# A Minibinder Against Adenosylcobinamide Kinase

The target is adenosylcobinamide kinase from Actinomycetes.

Target sequence: MRTLVLGGIRSGKSRWAEETIADSLTPEQPVRYLASGPATDSDSAASQDWDQRVARHRDRRPGHWSTVETDDITTQLRQVPDTPTLVDDLGTWLTSAMDSHRAWEGGSPPAALQDTIDDMLAAVGEFGSTLVLVSPEVGLTVVPATASGRRFADELGTLNQRMAALCDRVVLVVAGQAVPIKPSRA

Starting binder, 70 residues: SLDDIDVDNLSEEEIEALYQAAYKAGNEGDIAMADKIVNKLVEVYKDDPEKRYKLDRKMGRWYAAYYSQD

Predicted starting complex, target first:
Amino acid sequence: MRTLVLGGIRSGKSRWAEETIADSLTPEQPVRYLASGPATDSDSAASQDWDQRVARHRDRRPGHWSTVETDDITTQLRQVPDTPTLVDDLGTWLTSAMDSHRAWEGGSPPAALQDTIDDMLAAVGEFGSTLVLVSPEVGLTVVPATASGRRFADELGTLNQRMAALCDRVVLVVAGQAVPIKPSRA
Amino acid sequence: SLDDIDVDNLSEEEIEALYQAAYKAGNEGDIAMADKIVNKLVEVYKDDPEKRYKLDRKMGRWYAAYYSQD
Repeated sequence: MRTLVLGGIRSGKSRWAEETIADSLTPEQPVRYLASGPATDSDSAASQDWDQRVARHRDRRPGHWSTVETDDITTQLRQVPDTPTLVDDLGTWLTSAMDSHRAWEGGSPPAALQDTIDDMLAAVGEFGSTLVLVSPEVGLTVVPATASGRRFADELGTLNQRMAALCDRVVLVVAGQAVPIKPSRA
Repeated sequence: SLDDIDVDNLSEEEIEALYQAAYKAGNEGDIAMADKIVNKLVEVYKDDPEKRYKLDRKMGRWYAAYYSQD
């Protein structure tokens, strides 16, 4: 079963996703937690706040879960296809993909970025176990002040639509509460 | 102030501070101030395409990190 968990800033989306995958399993079943994107970015105060939030998430996770810090969730999903996996999050994954393809500058997005996105989506579709993916919802927020922020919001919004089409269940987490966007079929 | 900035002698820390200020101004709805700061940052790198790209990357990554907060 594939679940997409959307949420805004401080929505509780990651916590809700962690609880949901744990509740879908027996207490002893392992989960691979994929911390996607760069582990640390010291460029700003917001990056420092992000690092503290990542650390707090690690403290909440059960000890029998494994944590994998990666910029390549595609390879991770294909190499270990049968272990329940939580991807946190698609926004930070997209950041790394955009870095790899120099996609932050203006103009049309590079075709190579779309190839990388297509391949990740293919790996999600092939995955053979319980999968929960966390992603920021950026379409209901203030328009970014910069062209590169708008580029990211556009790319992430498109990615979220494509990912939602692959998932059996989509929820929007608001104030710690999940709103069904795409209900799971019985 | 923005008018007093010597764009040729900014440290990396000063550049970072300007760009955080642009994002803060935009988030507070002061679009005119955000635009002024962004234009100053563009001026810092007007003749260096590689450094201009690094600026665009930093600004986009800051936005992305902000919205990934749980």

Every structure and every effect described here is computed by a structure prediction model; binding itself was never measured.

## 1. R57H, A64G, Y67E and Q69R

Four substitutions enter the starting design together, all near the binder's C-terminal end. In helix 3, R57 packs on the target's D99 and W104 and forms a salt bridge with D99, A64 packs on F152, and Y67 lies against I9, V138 and T141. In the loop that follows, Q69 packs on I9, and its backbone hydrogen-bonds to R10 and K13.

The combined change is predicted to hurt binding badly. The model no longer places the binder with confidence, so no new contacts can be read. Losing arginine's full charge beside D99 and putting an acid among the largely nonpolar neighbors of Y67 may both contribute, but the step cannot separate the four. The starting design remains the incumbent.

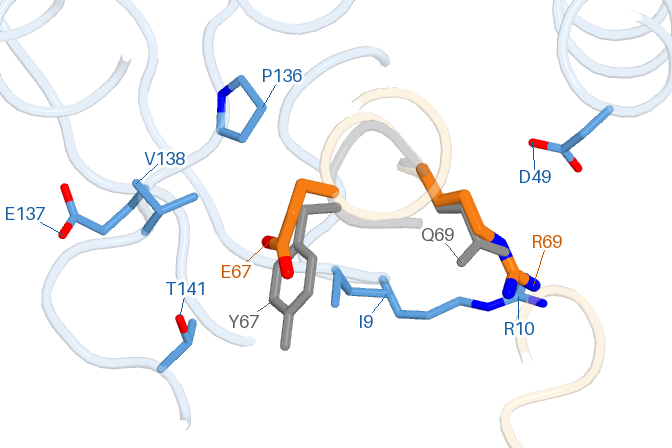
Close-up of Y67E and Q69R, with the old side chains gray, the new ones orange and target residues, including I9, R10 and V138, blue. Only one of the repeated predictions is pictured each time, with dashes for its possible hydrogen bonds; a bond that most other predictions lack is treated as absent in the text.

## 2. Q20A

Q20 sits in the binder's helix 1 and has no steady contact with the target. The substitution trims its polar side chain to a methyl group.

The model says Q20A leaves the predicted interface intact. A20 has no steady contact either, which fits a position that takes little part in recognition. The incumbent is unchanged.

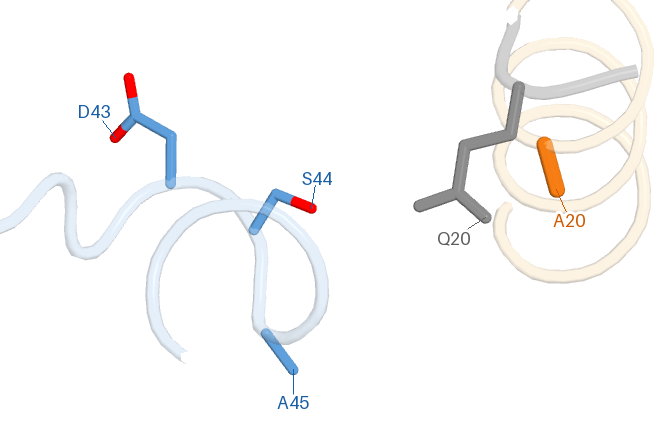
Close-up of Q20A, with the target's D43, S44 and A45.

## 3. Y53R

Y53, in helix 3, packs on the target's R102, W104 and E105. The substitution exchanges a neutral aromatic ring for a long, positively charged chain.

Predicted binding strength for the Y53R variant seems lower than for the incumbent. R53 has no reliably placed contacts. A likely reason is repulsion: the new positive charge arrives beside the target's own R102. Y53 stays.

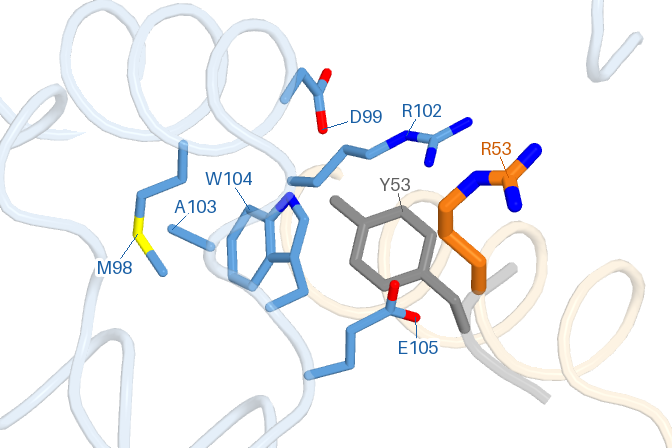
Close-up of Y53R, with the target's R102, W104 and E105 among the residues drawn.

## 4. K58E

K58, also in helix 3, makes only a glancing contact with the target's D43. Glutamate reverses its charge.

The K58E change is predicted to be neutral for binding. E58 has no steady contact, and the neighboring R57 loses its salt bridge with D99. The original contact was so slight that reversing the charge may simply have had little to disrupt. The substitution is not carried forward.

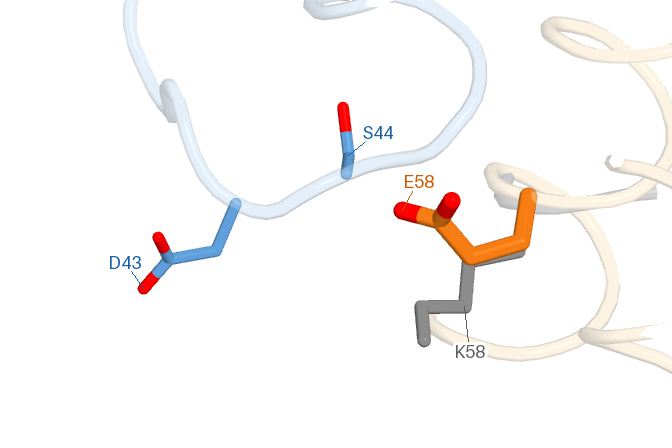
Close-up of K58E, with the target's D43 and S44.

## 5. R57F

Here R57 is changed alone. In the incumbent it packs on the target's D99 and W104 and forms a salt bridge with D99. Phenylalanine could still offer a surface to W104, but it carries no charge.

The model says R57F greatly weakens the predicted interface with the target. The binder's placement is again uncertain, so F57 has no contacts to interpret. The probable cause is the loss of positive charge next to an acidic residue. R57 stays.

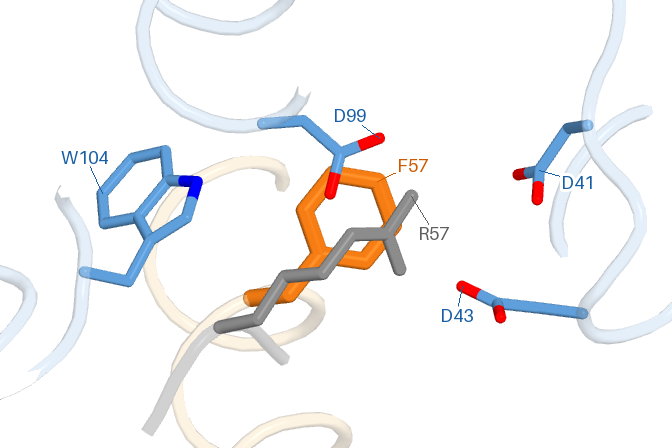
Close-up of R57F, with the target's D41, D43, D99 and W104.

## 6. K58N

Position 58 returns, with the incumbent's lysine still only grazing the target's D43. Asparagine is shorter and polar but uncharged.

Predicted binding strength for the K58N variant seems higher than for the incumbent. The contacts do not explain why: N58 touches nothing steadily, R57 loses its salt bridge with D99, and Q69 no longer packs on I9. K58N is carried forward into the new incumbent.

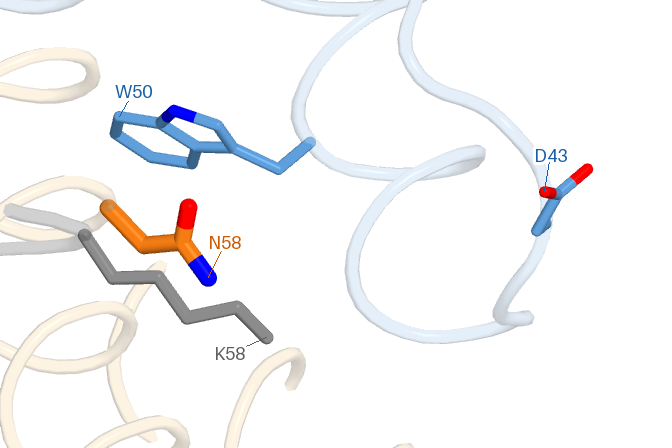
Close-up of K58N, with the target's D43 and W50.

## 7. D56N

D56 lies in helix 3, where it packs on the target's W104 while its backbone hydrogen-bonds to S148. Asparagine keeps nearly the same size but removes the negative charge.

The D56N change is predicted to be neutral for binding. N56 now hydrogen-bonds to the target's E105, and its backbone still bonds to S148. Elsewhere, the binder's R52 and K54 gain salt bridges with E105 and D43. Removing an acid near E105 plausibly eases repulsion, yet these additions bring no predicted net gain. D56 stays.

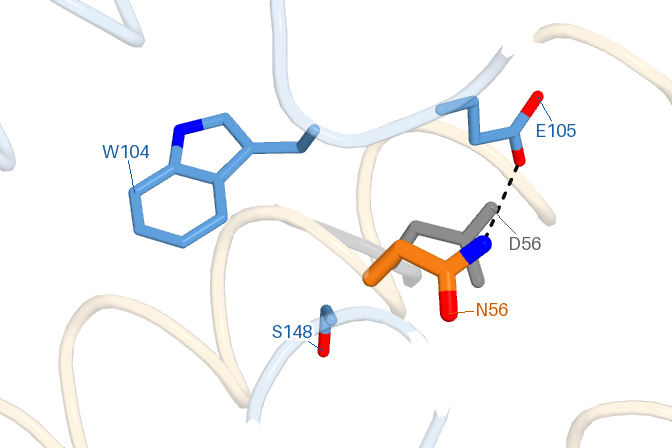
Close-up of D56N, with the target's W104, E105 and S148.

## 8. D35S

D35 is in helix 2 and has no steady contact with the target. Serine is smaller, polar and uncharged.

The model says D35S greatly strengthens the predicted interface with the target. S35 makes light contact with the target's A145 and T146, and the side chain of the binder's N39 gains a hydrogen bond to the backbone of A145. R61 loses its packing on T95. A small neutral side chain probably suits these uncharged neighbors better than an acid does, although such modest contacts hardly account for so large an effect. D35S joins K58N in the incumbent.

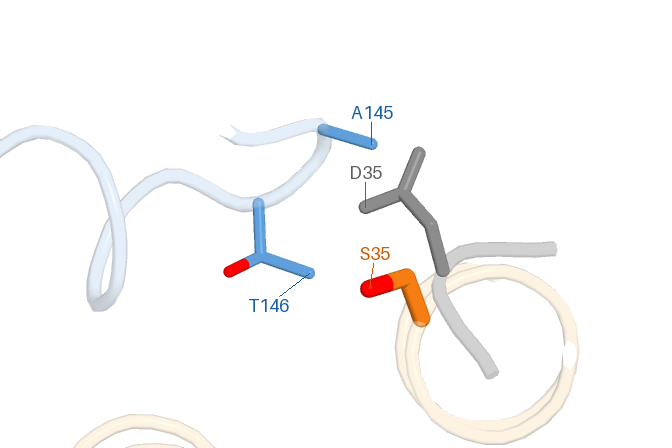
Close-up of D35S, with the old binder laid onto the new pose and the target's A145 and T146 drawn.

## 9. R57E

In the current incumbent, R57 forms a salt bridge with the target's D43 and packs on D99 and W104. Glutamate replaces its positive charge with a negative one.

Predicted binding strength for the R57E variant seems far lower than for the incumbent. E57 still packs on D99 and W104, but its charge now sits close to the like charge of D99, and the salt bridge with D43 is gone. N39 also loses its bond to the backbone of A145. Repulsion between acids is the natural inference. R57 stays.

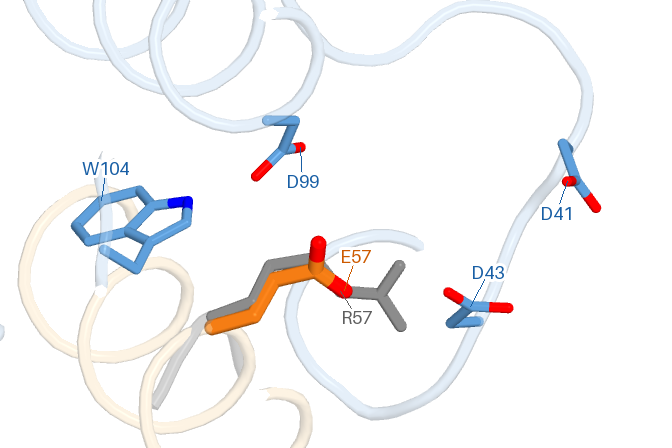
Close-up of R57E, with the target's D41, D43, D99 and W104.

## 10. Y23K, N27A, D56Q and A64S

This step combines four substitutions. In helix 1, Y23 packs on the target's D43 and its side chain hydrogen-bonds to the backbone of S44, while N27 packs on A45. In helix 3, the backbone of D56 bonds to S148, and A64 packs on F152.

The combined change is predicted to help binding. K23 forms a salt bridge with D43, whereas A27 only skims A45. Q56 packs on E105 and S148 and adds side-chain hydrogen bonds to S148, keeping its backbone bond. S64 still packs on F152 and gains hydrogen bonds to T95 and the backbone of G91. R52 also gains a salt bridge with E105. The new charge pairing and polar contacts offer a plausible reason, but no single substitution can take the credit. All four are carried forward.

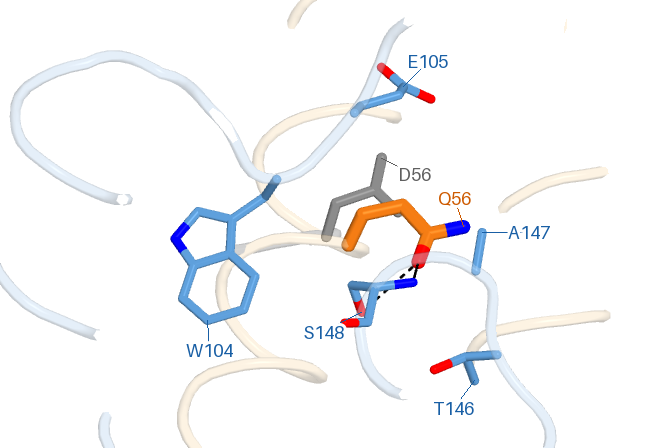
Close-up of D56Q, with the target's W104, E105 and S148 among the residues drawn.

## 11. Y67F

Y67 packs on the target's I9, V138 and T141, and its backbone hydrogen-bonds to K13. Phenylalanine keeps the ring and removes only the hydroxyl.

The model says Y67F leaves the predicted interface intact. F67 keeps the backbone bond and its packing on V138 and T141 but loses I9; elsewhere, R61 loses its salt bridge with D41. The retained aromatic ring probably does most of this residue's work. Y67 stays.

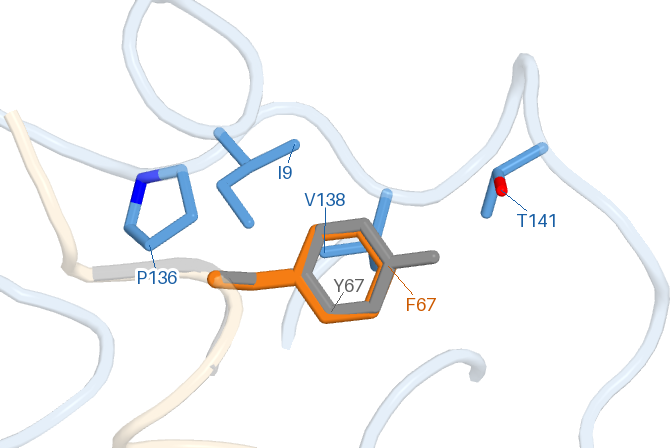
Close-up of Y67F, with the target's I9, P136, V138 and T141.

## 12. Y63F

The same small edit is now made at Y63, which packs on the target's P144, G149 and F152.

Predicted binding strength for the Y63F variant seems lower than for the incumbent. F63 keeps P144 and F152 but loses G149. The binder's I31 and Q56 gain packing on P144 and A147, and D70 trades a side-chain bond to the backbone of G12 for a backbone bond with R10. The hydroxyl seems to matter here, but the incumbent shows no hydrogen bond from it, so the contacts leave the reason open. Y63 stays.

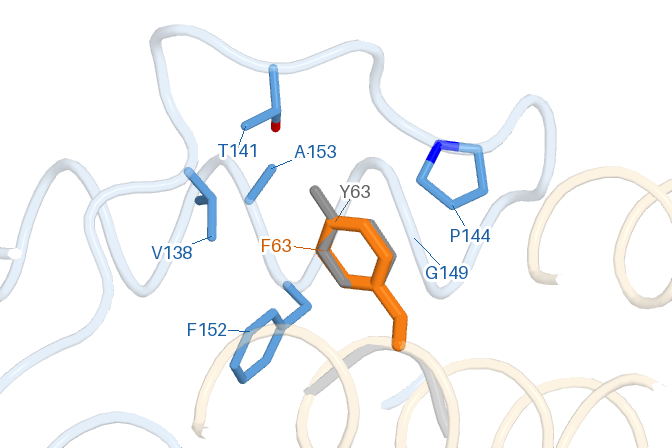
Close-up of Y63F, with the target's P144, G149 and F152 among the residues drawn.

## 13. Y53L

Y53 still packs on the target's R102, W104 and E105. Leucine is smaller and nonpolar, with no ring.

The Y53L change is predicted to be neutral for binding. L53 keeps only R102. K54 gains packing and a salt bridge with D43, and R61 packs on P38, while G60, Y63 and S64 lose contacts with S148, F152 and T95 respectively. Unlike arginine, leucine brings no positive charge toward R102, which may be why it is tolerated. Y53 stays.

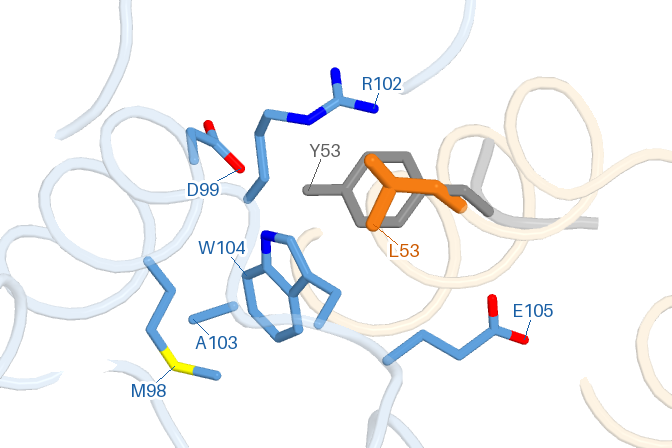
Close-up of Y53L, with the target's R102, W104 and E105 among the residues drawn.

## 14. Q56N, R61Y, Y63W and Q69A

Four substitutions arrive together. Q56 packs on the target's E105 and S148 and hydrogen-bonds to S148; R61 forms salt bridges with D41 and D99 and packs on T95; Y63 packs on P144, G149 and F152; Q69 packs on I9 and makes backbone bonds to R10 and K13.

The model says this combination greatly weakens the predicted interface with the target. N56 packs on W104 and S148 but loses its hydrogen bonds. Y61 bonds to D99 without forming a salt bridge, W63 gains a bond to T146 but loses F152, and A69 keeps only its backbone bonds. The loss of positive charge at position 61 is a plausible contributor, though the four effects cannot be separated. None is kept.

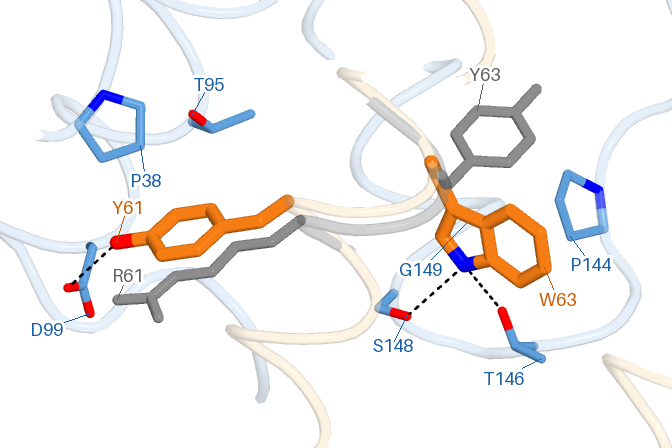
Close-up of R61Y and Y63W, with the target's T95, D99, P144 and T146 among the residues drawn.

## 15. S35I, Y53W, R57L and S68K

In the incumbent, S35 grazes the target's A145 and T146, Y53 packs on R102, W104 and E105, R57 packs on W104, and S68 hydrogen-bonds to D89. All four are replaced at once.

Predicted binding strength for the combined variant seems far lower than for the incumbent. None of the new side chains has a trustworthy position. R57L again removes the positive charge at position 57, a likely contributor, but the other three cannot be cleared. The incumbent is unchanged.

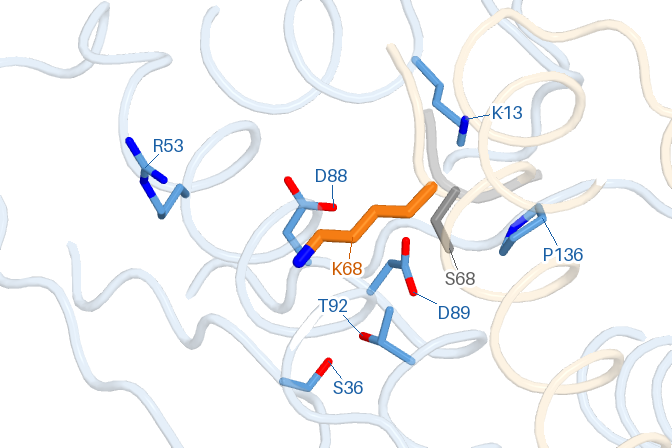
Close-up of S68K, with the target's K13, D88, D89 and T92 among the residues drawn.

## 16. A65M

A65, in helix 3, packs on the target's A46. Methionine is longer and more flexible, and still nonpolar.

The A65M change is predicted to be neutral for binding. M65 reaches D49 and W50 instead of A46. K54 gains packing and a salt bridge with D43, while Y63 gains a hydrogen bond to the backbone of A145 and loses its packing on F152. Contacts are exchanged without a clear net benefit. A65 stays.

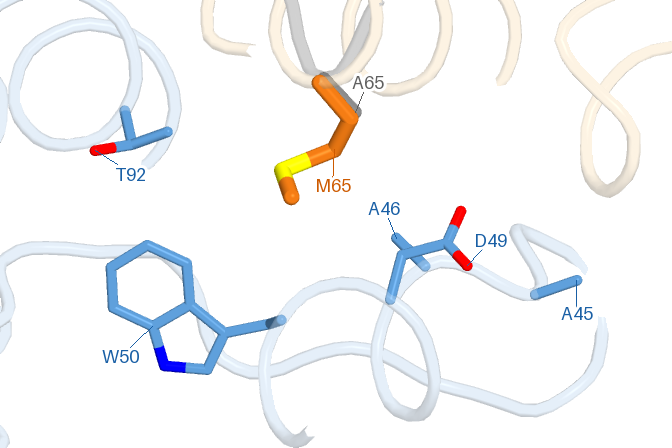
Close-up of A65M, with the target's A46, D49 and W50 among the residues drawn.

## 17. S68R

S68, near the end of helix 3, hydrogen-bonds to the target's D89. Arginine offers that acid a full positive charge.

The model says S68R leaves the predicted interface intact. R68 forms a salt bridge with D89 and packs on it and T92, while its backbone bonds to K13. Charge pairing seems to replace the serine's hydrogen bond without improving on it overall. S68 stays.

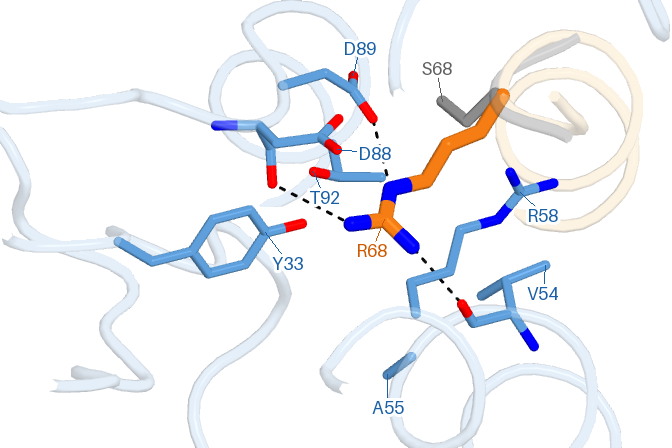
Close-up of S68R, with the target's D88, D89 and T92 among the residues drawn.

## The final design

The best design is the incumbent set at step 10, carrying Y23K, N27A, D35S, D56Q, K58N and A64S. It is predicted to bind far better than the starting design, in a confidently modelled pose.

Final binder sequence: SLDDIDVDNLSEEEIEALYQAAKKAGAEGDIAMASKIVNKLVEVYKDDPEKRYKLQRNMGRWYSAYYSQD

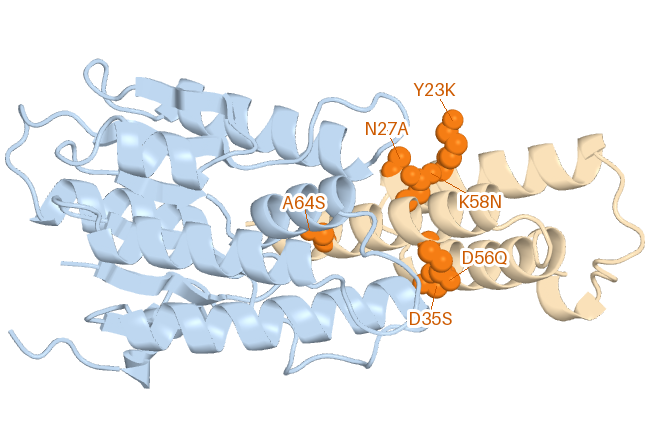
The whole final complex, with the target pale blue, the binder pale orange and the side chains that differ from the start shown as orange spheres.

## What this target wants from a binder

The predictions favor a positively charged side chain at binder position 57, facing the target's acidic D43 and D99. Phenylalanine and glutamate each fail badly there on their own, and histidine and leucine appear only in combinations that also fail. R61 pairs with D41 and D99 and probably deserves the same care, though its one replacement came in a group.

Aromatic residues carry much of the rest. Position 63 favors tyrosine over phenylalanine; tryptophan was tried only in a failing group. Position 67 needs the ring more than the hydroxyl. Position 53 accepts tyrosine or leucine, but arginine, close to the target's R102, is best avoided.

Toward A145 and T146, serine at position 35 is strongly preferred to aspartate. Glutamine at 56, serine at 64 and lysine at 23 make fitting contacts with S148, T95 and D43, but their benefit is established only as a set that includes N27A. Asparagine at 58 is favored for reasons the contacts do not reveal.

Some positions are forgiving: serine or arginine at 68 can satisfy D89, alanine or methionine suits 65, and position 20 appears free. At the C-terminal end, Q69 and D70 bond with the target's loop around R10 to G12 and with K13. D70 was never varied, so keeping it is a sensible precaution, not a tested rule.